# Side-chain swaps in a minibinder against ribosomal protein bS6

The starting design is an 89-residue helical minibinder that lies across the beta sheet of its target, small ribosomal subunit protein bS6 from Verrucomicrobiota. Every structure and binding outcome here is a computational prediction, and none comes from an assay.

Target sequence: MKKYTATFILDTRSYQDPVENLIERLKGVMESVGCKIENVENMGQRAFARTTDKKFPAGIYVRIKFEGPASANSQIKEKLRLDKTVNRVLVLAD

Starting design: SLSEEEIEEVRRRIEEIKRLFEEVERDPERRLEILQEILRRLIEAFKILGVEVEGPEFKSPQDMYEDLGLMLMELEDRLEEAVRELRAQ

Predicted structure:
């Protein structure tokens, strides 16, 4: 178990529920692969520095600090592979 | 915490990475090569900040380009945090 920070970019353009519901779903996915959530920060909407899709210039950034197995990054990405509301995720080891 | 010298070194590396991003836009033949160099430089800059990047495998050059952009934003955010910490001392 190591400490990490996951930064999620969320695409909520077609999402009709409060974003908090989406964040709770992300936490559930992370817990299902053995992560223990320590902190969640909803950073709000931020414009992307590098984008190729003019129709999606900004997304909601959520940072989640957690402890988890070394396999957490790959398992999280696989579980969310088909989830249209998760544009991308970056995992950093702290 | 980071020294002023380490902060300046990360700033220099960020500027070099930004120039490589501009180069990748202008050189389609070398796109993957340049993206791989950007990745290497990002990982090295994060190490100066004491941070490790997890699992940098990409499905396509386009996916890589956008992921590297996110990494640069994260690097800039963490550098700014380090600057604020130094100034508060």
């Amino acid at each position: 178990m190591k400490k990490y920070t996951a930064t999620f970019i969320l695409d909520t353009r077609s999402y009709q529920d409060p974003v908090e519901n989406l964040i709770e779903r992300l936490k559930g996915v992370m817990e299902s692969v053995g992560c223990k959530i320590e902190n969640v920060e909803n950073m709000g909407q931020r414009a992307f520095a590098r984008t190729t899709d003019k129709k999606f210039p900004a997304g909601i950034y959520v940072r989640i600090k957690f402890e988890g197995p070394a396999s957490a990054n790959s398992q999280i990405k696989e579980k969310l592979r088909l989830d249209k509301t998760v544009n991308r995720v970056l995992v950093l080891a702290d | 915490s980071l020294s002023e010298e380490e902060i300046e070194e990360v700033r220099r590396r960020i500027e070099e990475i930004k120039r490589l991003f501009e180069e990748v836009e202008r050189d389609p033949e070398r796109r993957l090569e340049i993206l791989q160099e950007i990745l290497r430089r990002l990982i090295e800059a994060f190490k100066i900040l004491g941070v490790e990047v997890e699992g940098p495998e990409f499905k396509s050059p386009q996916d890589m380009y956008e992921d590297l952009g996110l990494m640069l934003m994260e690097l800039e955010d963490r550098l700014e945090e380090a600057v604020r910490e130094l100034r508060a001392q």

Binder helix 3 supplies most of the interface. Its middle covers target T7, I9, Y61 and L90, while acidic side chains along it pair with target R88, R63 and R46. The preceding binder loop runs beside target V91 to A93, and helix 1 reaches target R50. Each trial makes one swap in the template, meaning the best design so far.

## Helix 3 and the loop along the target sheet

Trial 1 is E74W. Binder E74 hydrogen-bonds to target T7, rests against T7 and L90, and forms a salt bridge with R63. Predicted binding is sharply reduced, and the swap is dropped. The variant has no reliable placement on the target, perhaps because tryptophan is too bulky for this spot.

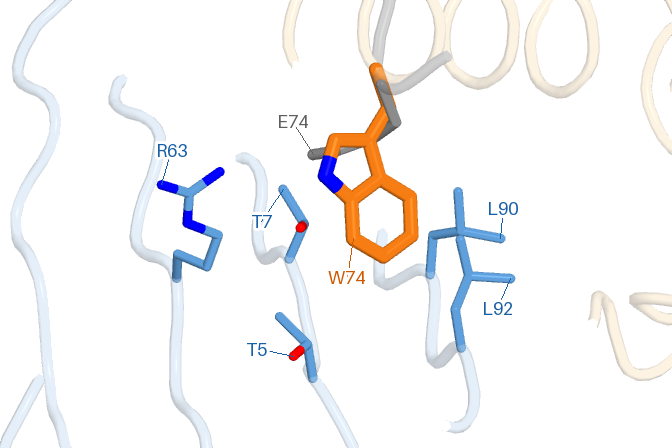
E74W beside target T5, T7, R63, L90 and L92, with the old side chain gray, the new one orange and target residues blue. In every panel, a dashed line is a polar contact in that particular model; only those that persist from model to model count as bonds in the text.

Trial 2, D77Q, replaces an aspartate that pairs with target R46 and R63. Predicted binding is essentially unchanged, so the template stays. Q77 lies against target M43 and R63 without either salt bridge, and the binder loop loses some contacts. The charge at 77 appears dispensable.

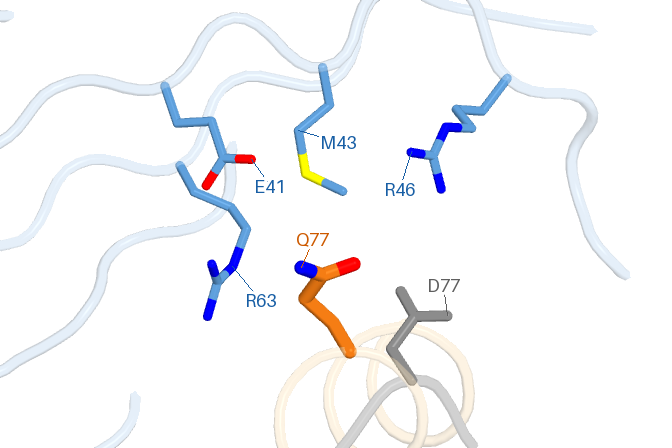
D77Q with target E41, M43, R46 and R63.

Trial 3 makes E52P in the loop, where the binder backbone hydrogen-bonds to the backbone of target A93. Predicted affinity falls steeply, and E52 is kept. No dependable bound arrangement emerges. Proline lacks an amide hydrogen and restricts backbone angles, either of which could spoil pairing with the target strand.

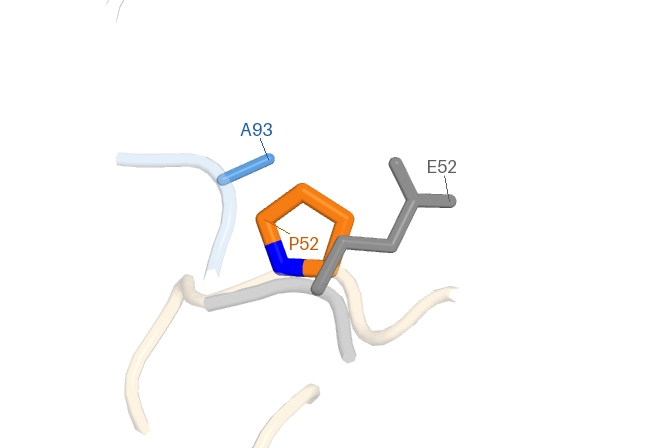
E52P laid onto the earlier design's pose, next to target A93.

Trial 4, E74F, returns to the glutamate that touches target T7, L90 and R63. The modelled interaction gets weaker, and the template stands. F74 still meets T7 and L90 but cannot make the polar bonds, and binder E54 loses its hydrogen bonds to target N73 and V91. The ring may crowd the sheet and displace the loop.

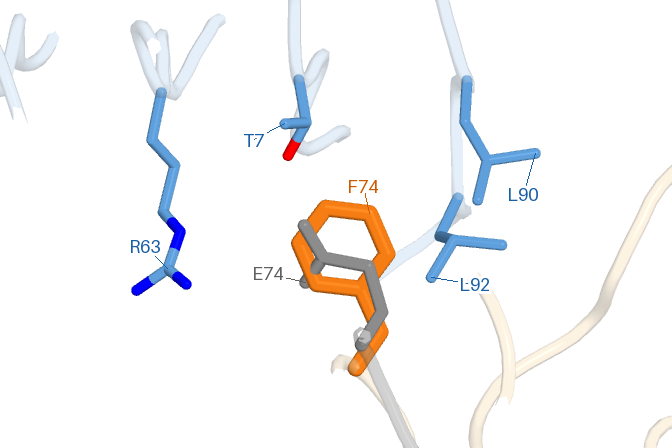
E74F among target T7, R63, L90 and L92.

Trial 5 is L70I, at a leucine nestled among target I9, Y61, R88 and L90. The swap is predicted to diminish binding and is set aside. I70 keeps these neighbours except Y61, and binder E54 loses contacts with target Y4, N73 and V91. Branching close to the backbone probably makes isoleucine a poorer filler for this pocket.

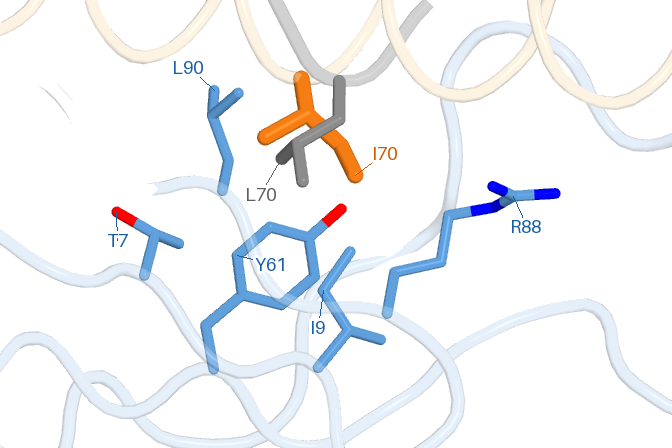
L70I with target T7, I9, Y61, R88 and L90.

In trial 6, L70R changes the same leucine between target I9, Y61, R88 and L90. The modelled interaction gets much weaker, so L70 remains. The binder finds no convincing position, plausibly because a positive charge would be buried among hydrophobic groups and beside target R88.

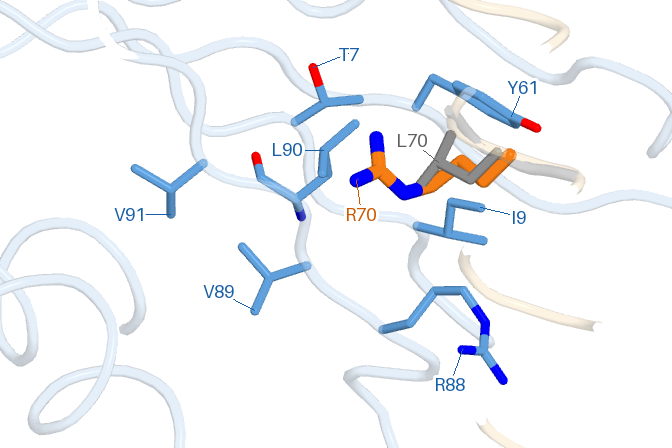
L70R laid onto the earlier design's pose, near target T7, I9, Y61 and R88 to V91.

Trial 7, E74V, again replaces the glutamate that bonds to target T7 and R63 and leans on L90. Predicted affinity rises, and this variant becomes the template. V74 sits against T7 and L90 with neither polar bond, and the binder loop gives up contacts with target Y4, N73 and A93. The likely gain is that a compact hydrophobic group covers this patch without the cost of stripping water from a carboxylate or fitting in an aromatic ring.

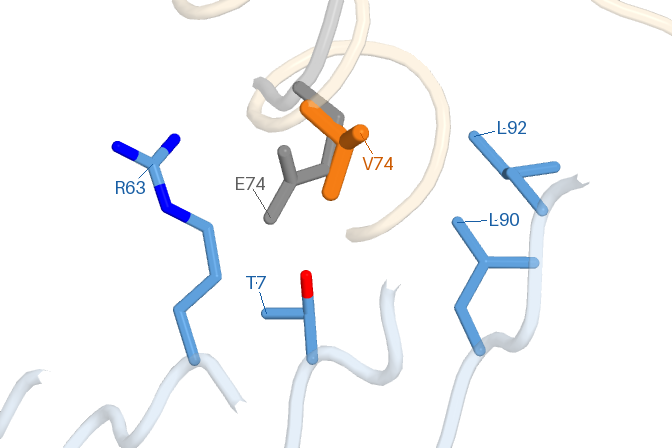
E74V facing target T7, R63, L90 and L92.

## Around target A49, R50, L90 and L92

Trial 8 makes G69Q at a helix 3 glycine with no consistent target contact. Predicted affinity holds about level, and G69 stays. Q69 only grazes target A49, probably too lightly to matter, while binder D67 stops nestling against target R88.

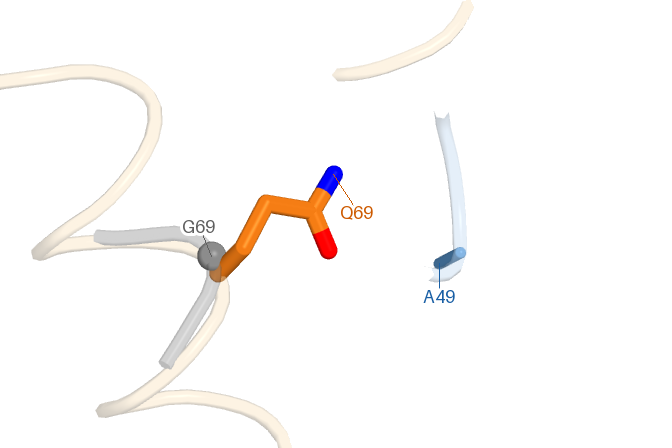
G69Q near target A49.

Trial 9 is F21D in helix 1, where the template's phenylalanine just brushes target R50. Predicted binding is about the same, and the swap is not adopted. D21 forms a salt bridge with R50, but an exposed ion pair may earn little in competition with water.

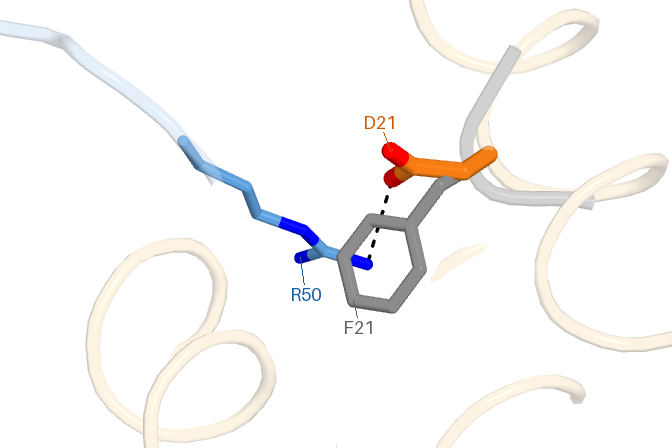
F21D beside target R50.

Trial 10, M71S, changes a helix 3 methionine that rests on target L90. Predicted binding is reduced, so M71 is retained. S71 hardly reaches L90, and binder V53 comes away from target L92. Serine seems too short and polar to cover this hydrophobic surface.

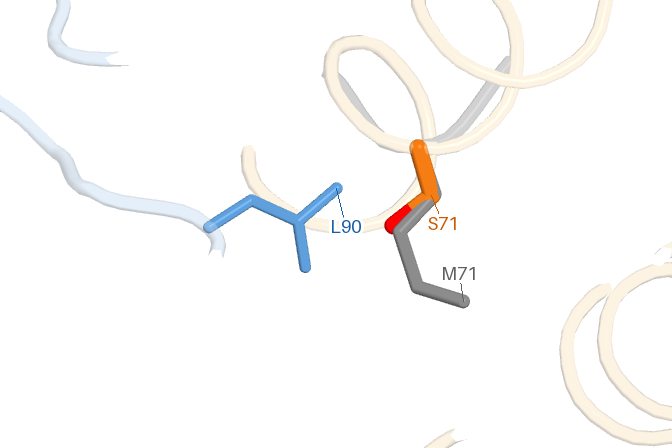
M71S next to target L90.

Trial 11 is V51I, at a loop valine lying against target L92. The modelled interaction is about as strong as before, leaving the template as it is. I51 touches the same leucine, and its extra carbon finds no new partner.

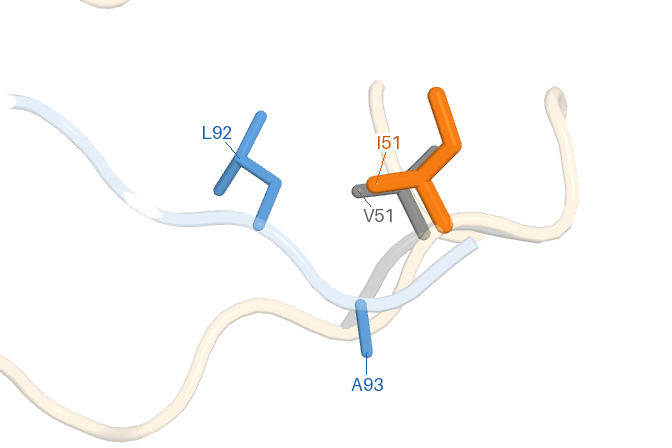
V51I with target L92 and A93.

Trial 12, M71I, revisits the methionine over target L90. Predicted affinity falls, and the swap is discarded. I71 still contacts L90, so the contacts do not explain the loss. Taken with the serine result, it may mean that methionine's reach and flexibility matter here.

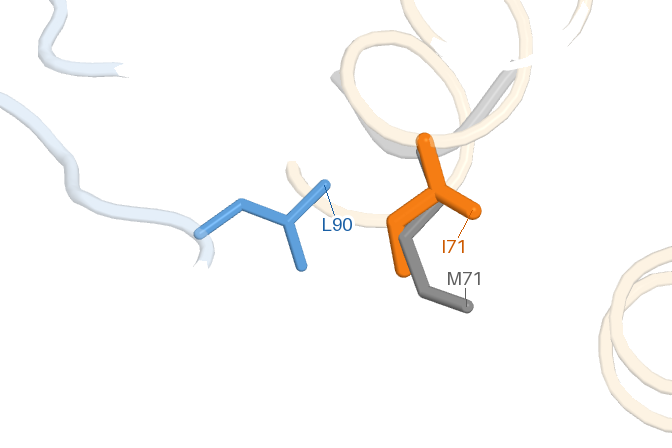
M71I beside target L90.

Trial 13 makes E25Q at a helix 1 glutamate that forms a salt bridge with target R50 in the template. Predicted binding is effectively unchanged, and E25 stays. Q25 has no lasting contact with the target. As at binder position 21, pairing with R50 appears to be worth little.

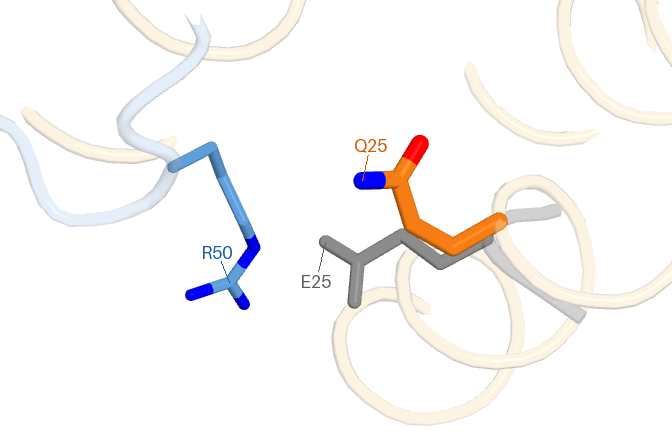
E25Q near target R50.

## Around target R88 and T52

Trial 14 is L70F. In the current template, the leucine touches target I9, R88 and L90. The swap is predicted to boost binding greatly and is carried forward with V74. F70 keeps those neighbours and also reaches target T7, Y61 and V89. The binder loop gains backbone hydrogen bonds to target V91 and A93 and contact with Y4, though binder E66 lies less closely against R88. The broad, uncharged ring probably fills the pocket more fully than leucine or isoleucine, which may also help seat the loop.

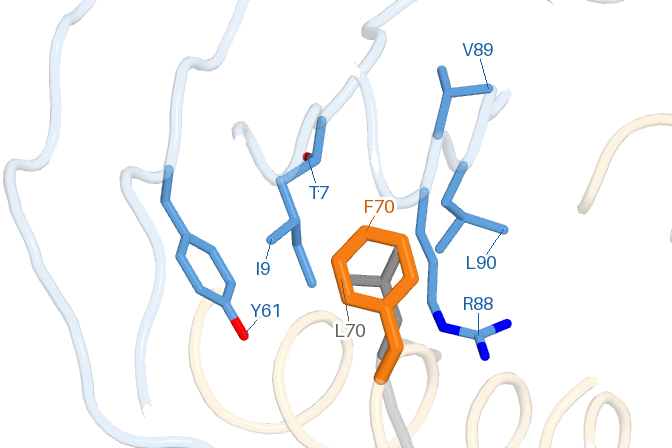
L70F among target T7, I9, Y61, R88, V89 and L90.

Trial 15, D67Q, replaces an aspartate that lies against target R88 and forms a salt bridge with it. Predicted binding is improved, and Q67 joins the template. It hydrogen-bonds to R88 and to the backbone of target V89, while binder E66 loses a bond to the backbone of target T52. Glutamine's extra length and its ability to both donate and accept hydrogen bonds likely suit this site, especially as binder D63 and E66 already answer the charge of R88.

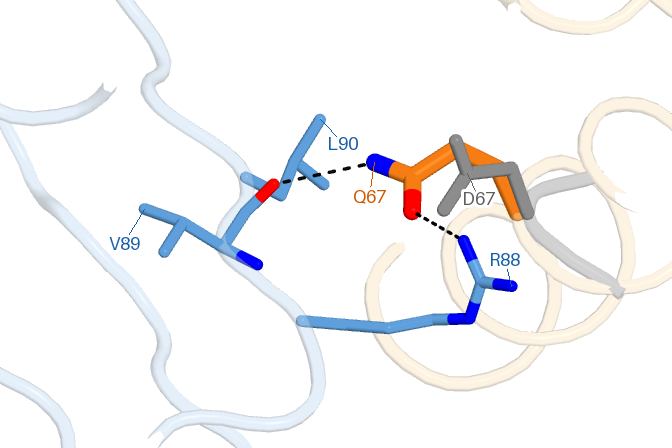
D67Q with target R88, V89 and L90.

Trial 16 makes Q62E at a helix 3 glutamine that only skims target T52. Predicted affinity is about unchanged, so Q62 is kept. E62 makes no persistent contact, and binder E66 recovers its bond to the T52 backbone. Position 62 seems too peripheral for the added charge to count.

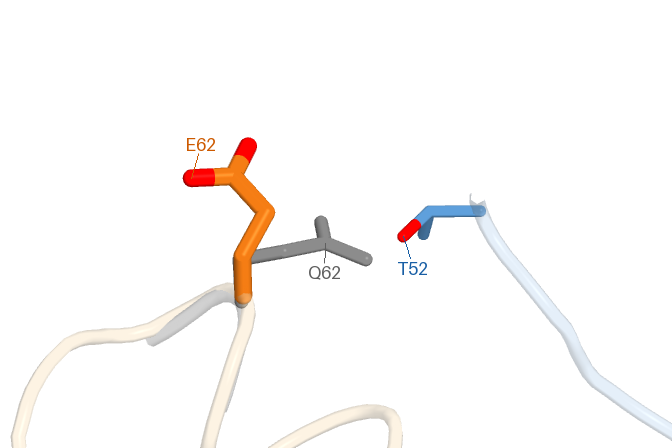
Q62E near target T52.

## The interface as a whole

The best design carries D67Q, L70F and E74V. Its predicted binding is much improved over the start, and its interface is modelled with confidence.

Final design: SLSEEEIEEVRRRIEEIKRLFEEVERDPERRLEILQEILRRLIEAFKILGVEVEGPEFKSPQDMYEQLGFMLMVLEDRLEEAVRELRAQ

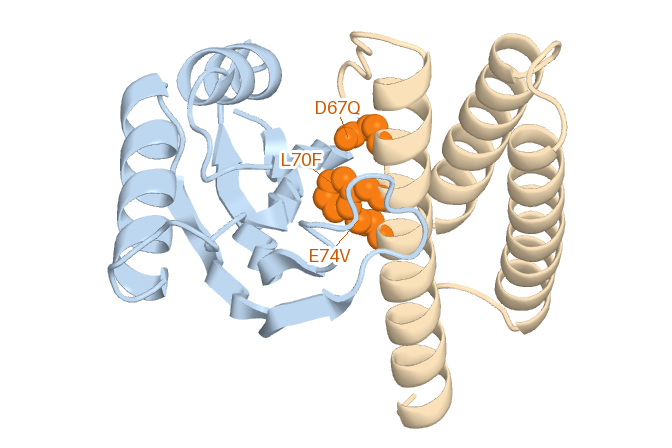
The whole final complex, with the target pale blue, the binder pale orange and the side chains of Q67, F70 and V74 as orange spheres.

The predictions favor a hydrophobic centre on helix 3, sized to fit the sheet around target T7, I9, Y61 and L90. That means phenylalanine at binder position 70, methionine at 71 and a compact valine at 74. Beside it, they favor glutamine at 67 bonding to target R88 and the V89 backbone, with binder D63 and E66 supplying the salt bridges. They also favor a loop whose backbone at 52 and 54 can pair with target A93 and V91, while binder F46, V51 and V53 cover target L92.

The predictions disfavor arginine or isoleucine at binder position 70, serine or isoleucine at 71, large aromatic rings at 74 and proline at 52. The swaps tried at 21, 25, 51, 62, 69 and 77 make little difference, which suggests that modelled affinity for this target depends more on side-chain fit at the centre than on salt bridges at the rim.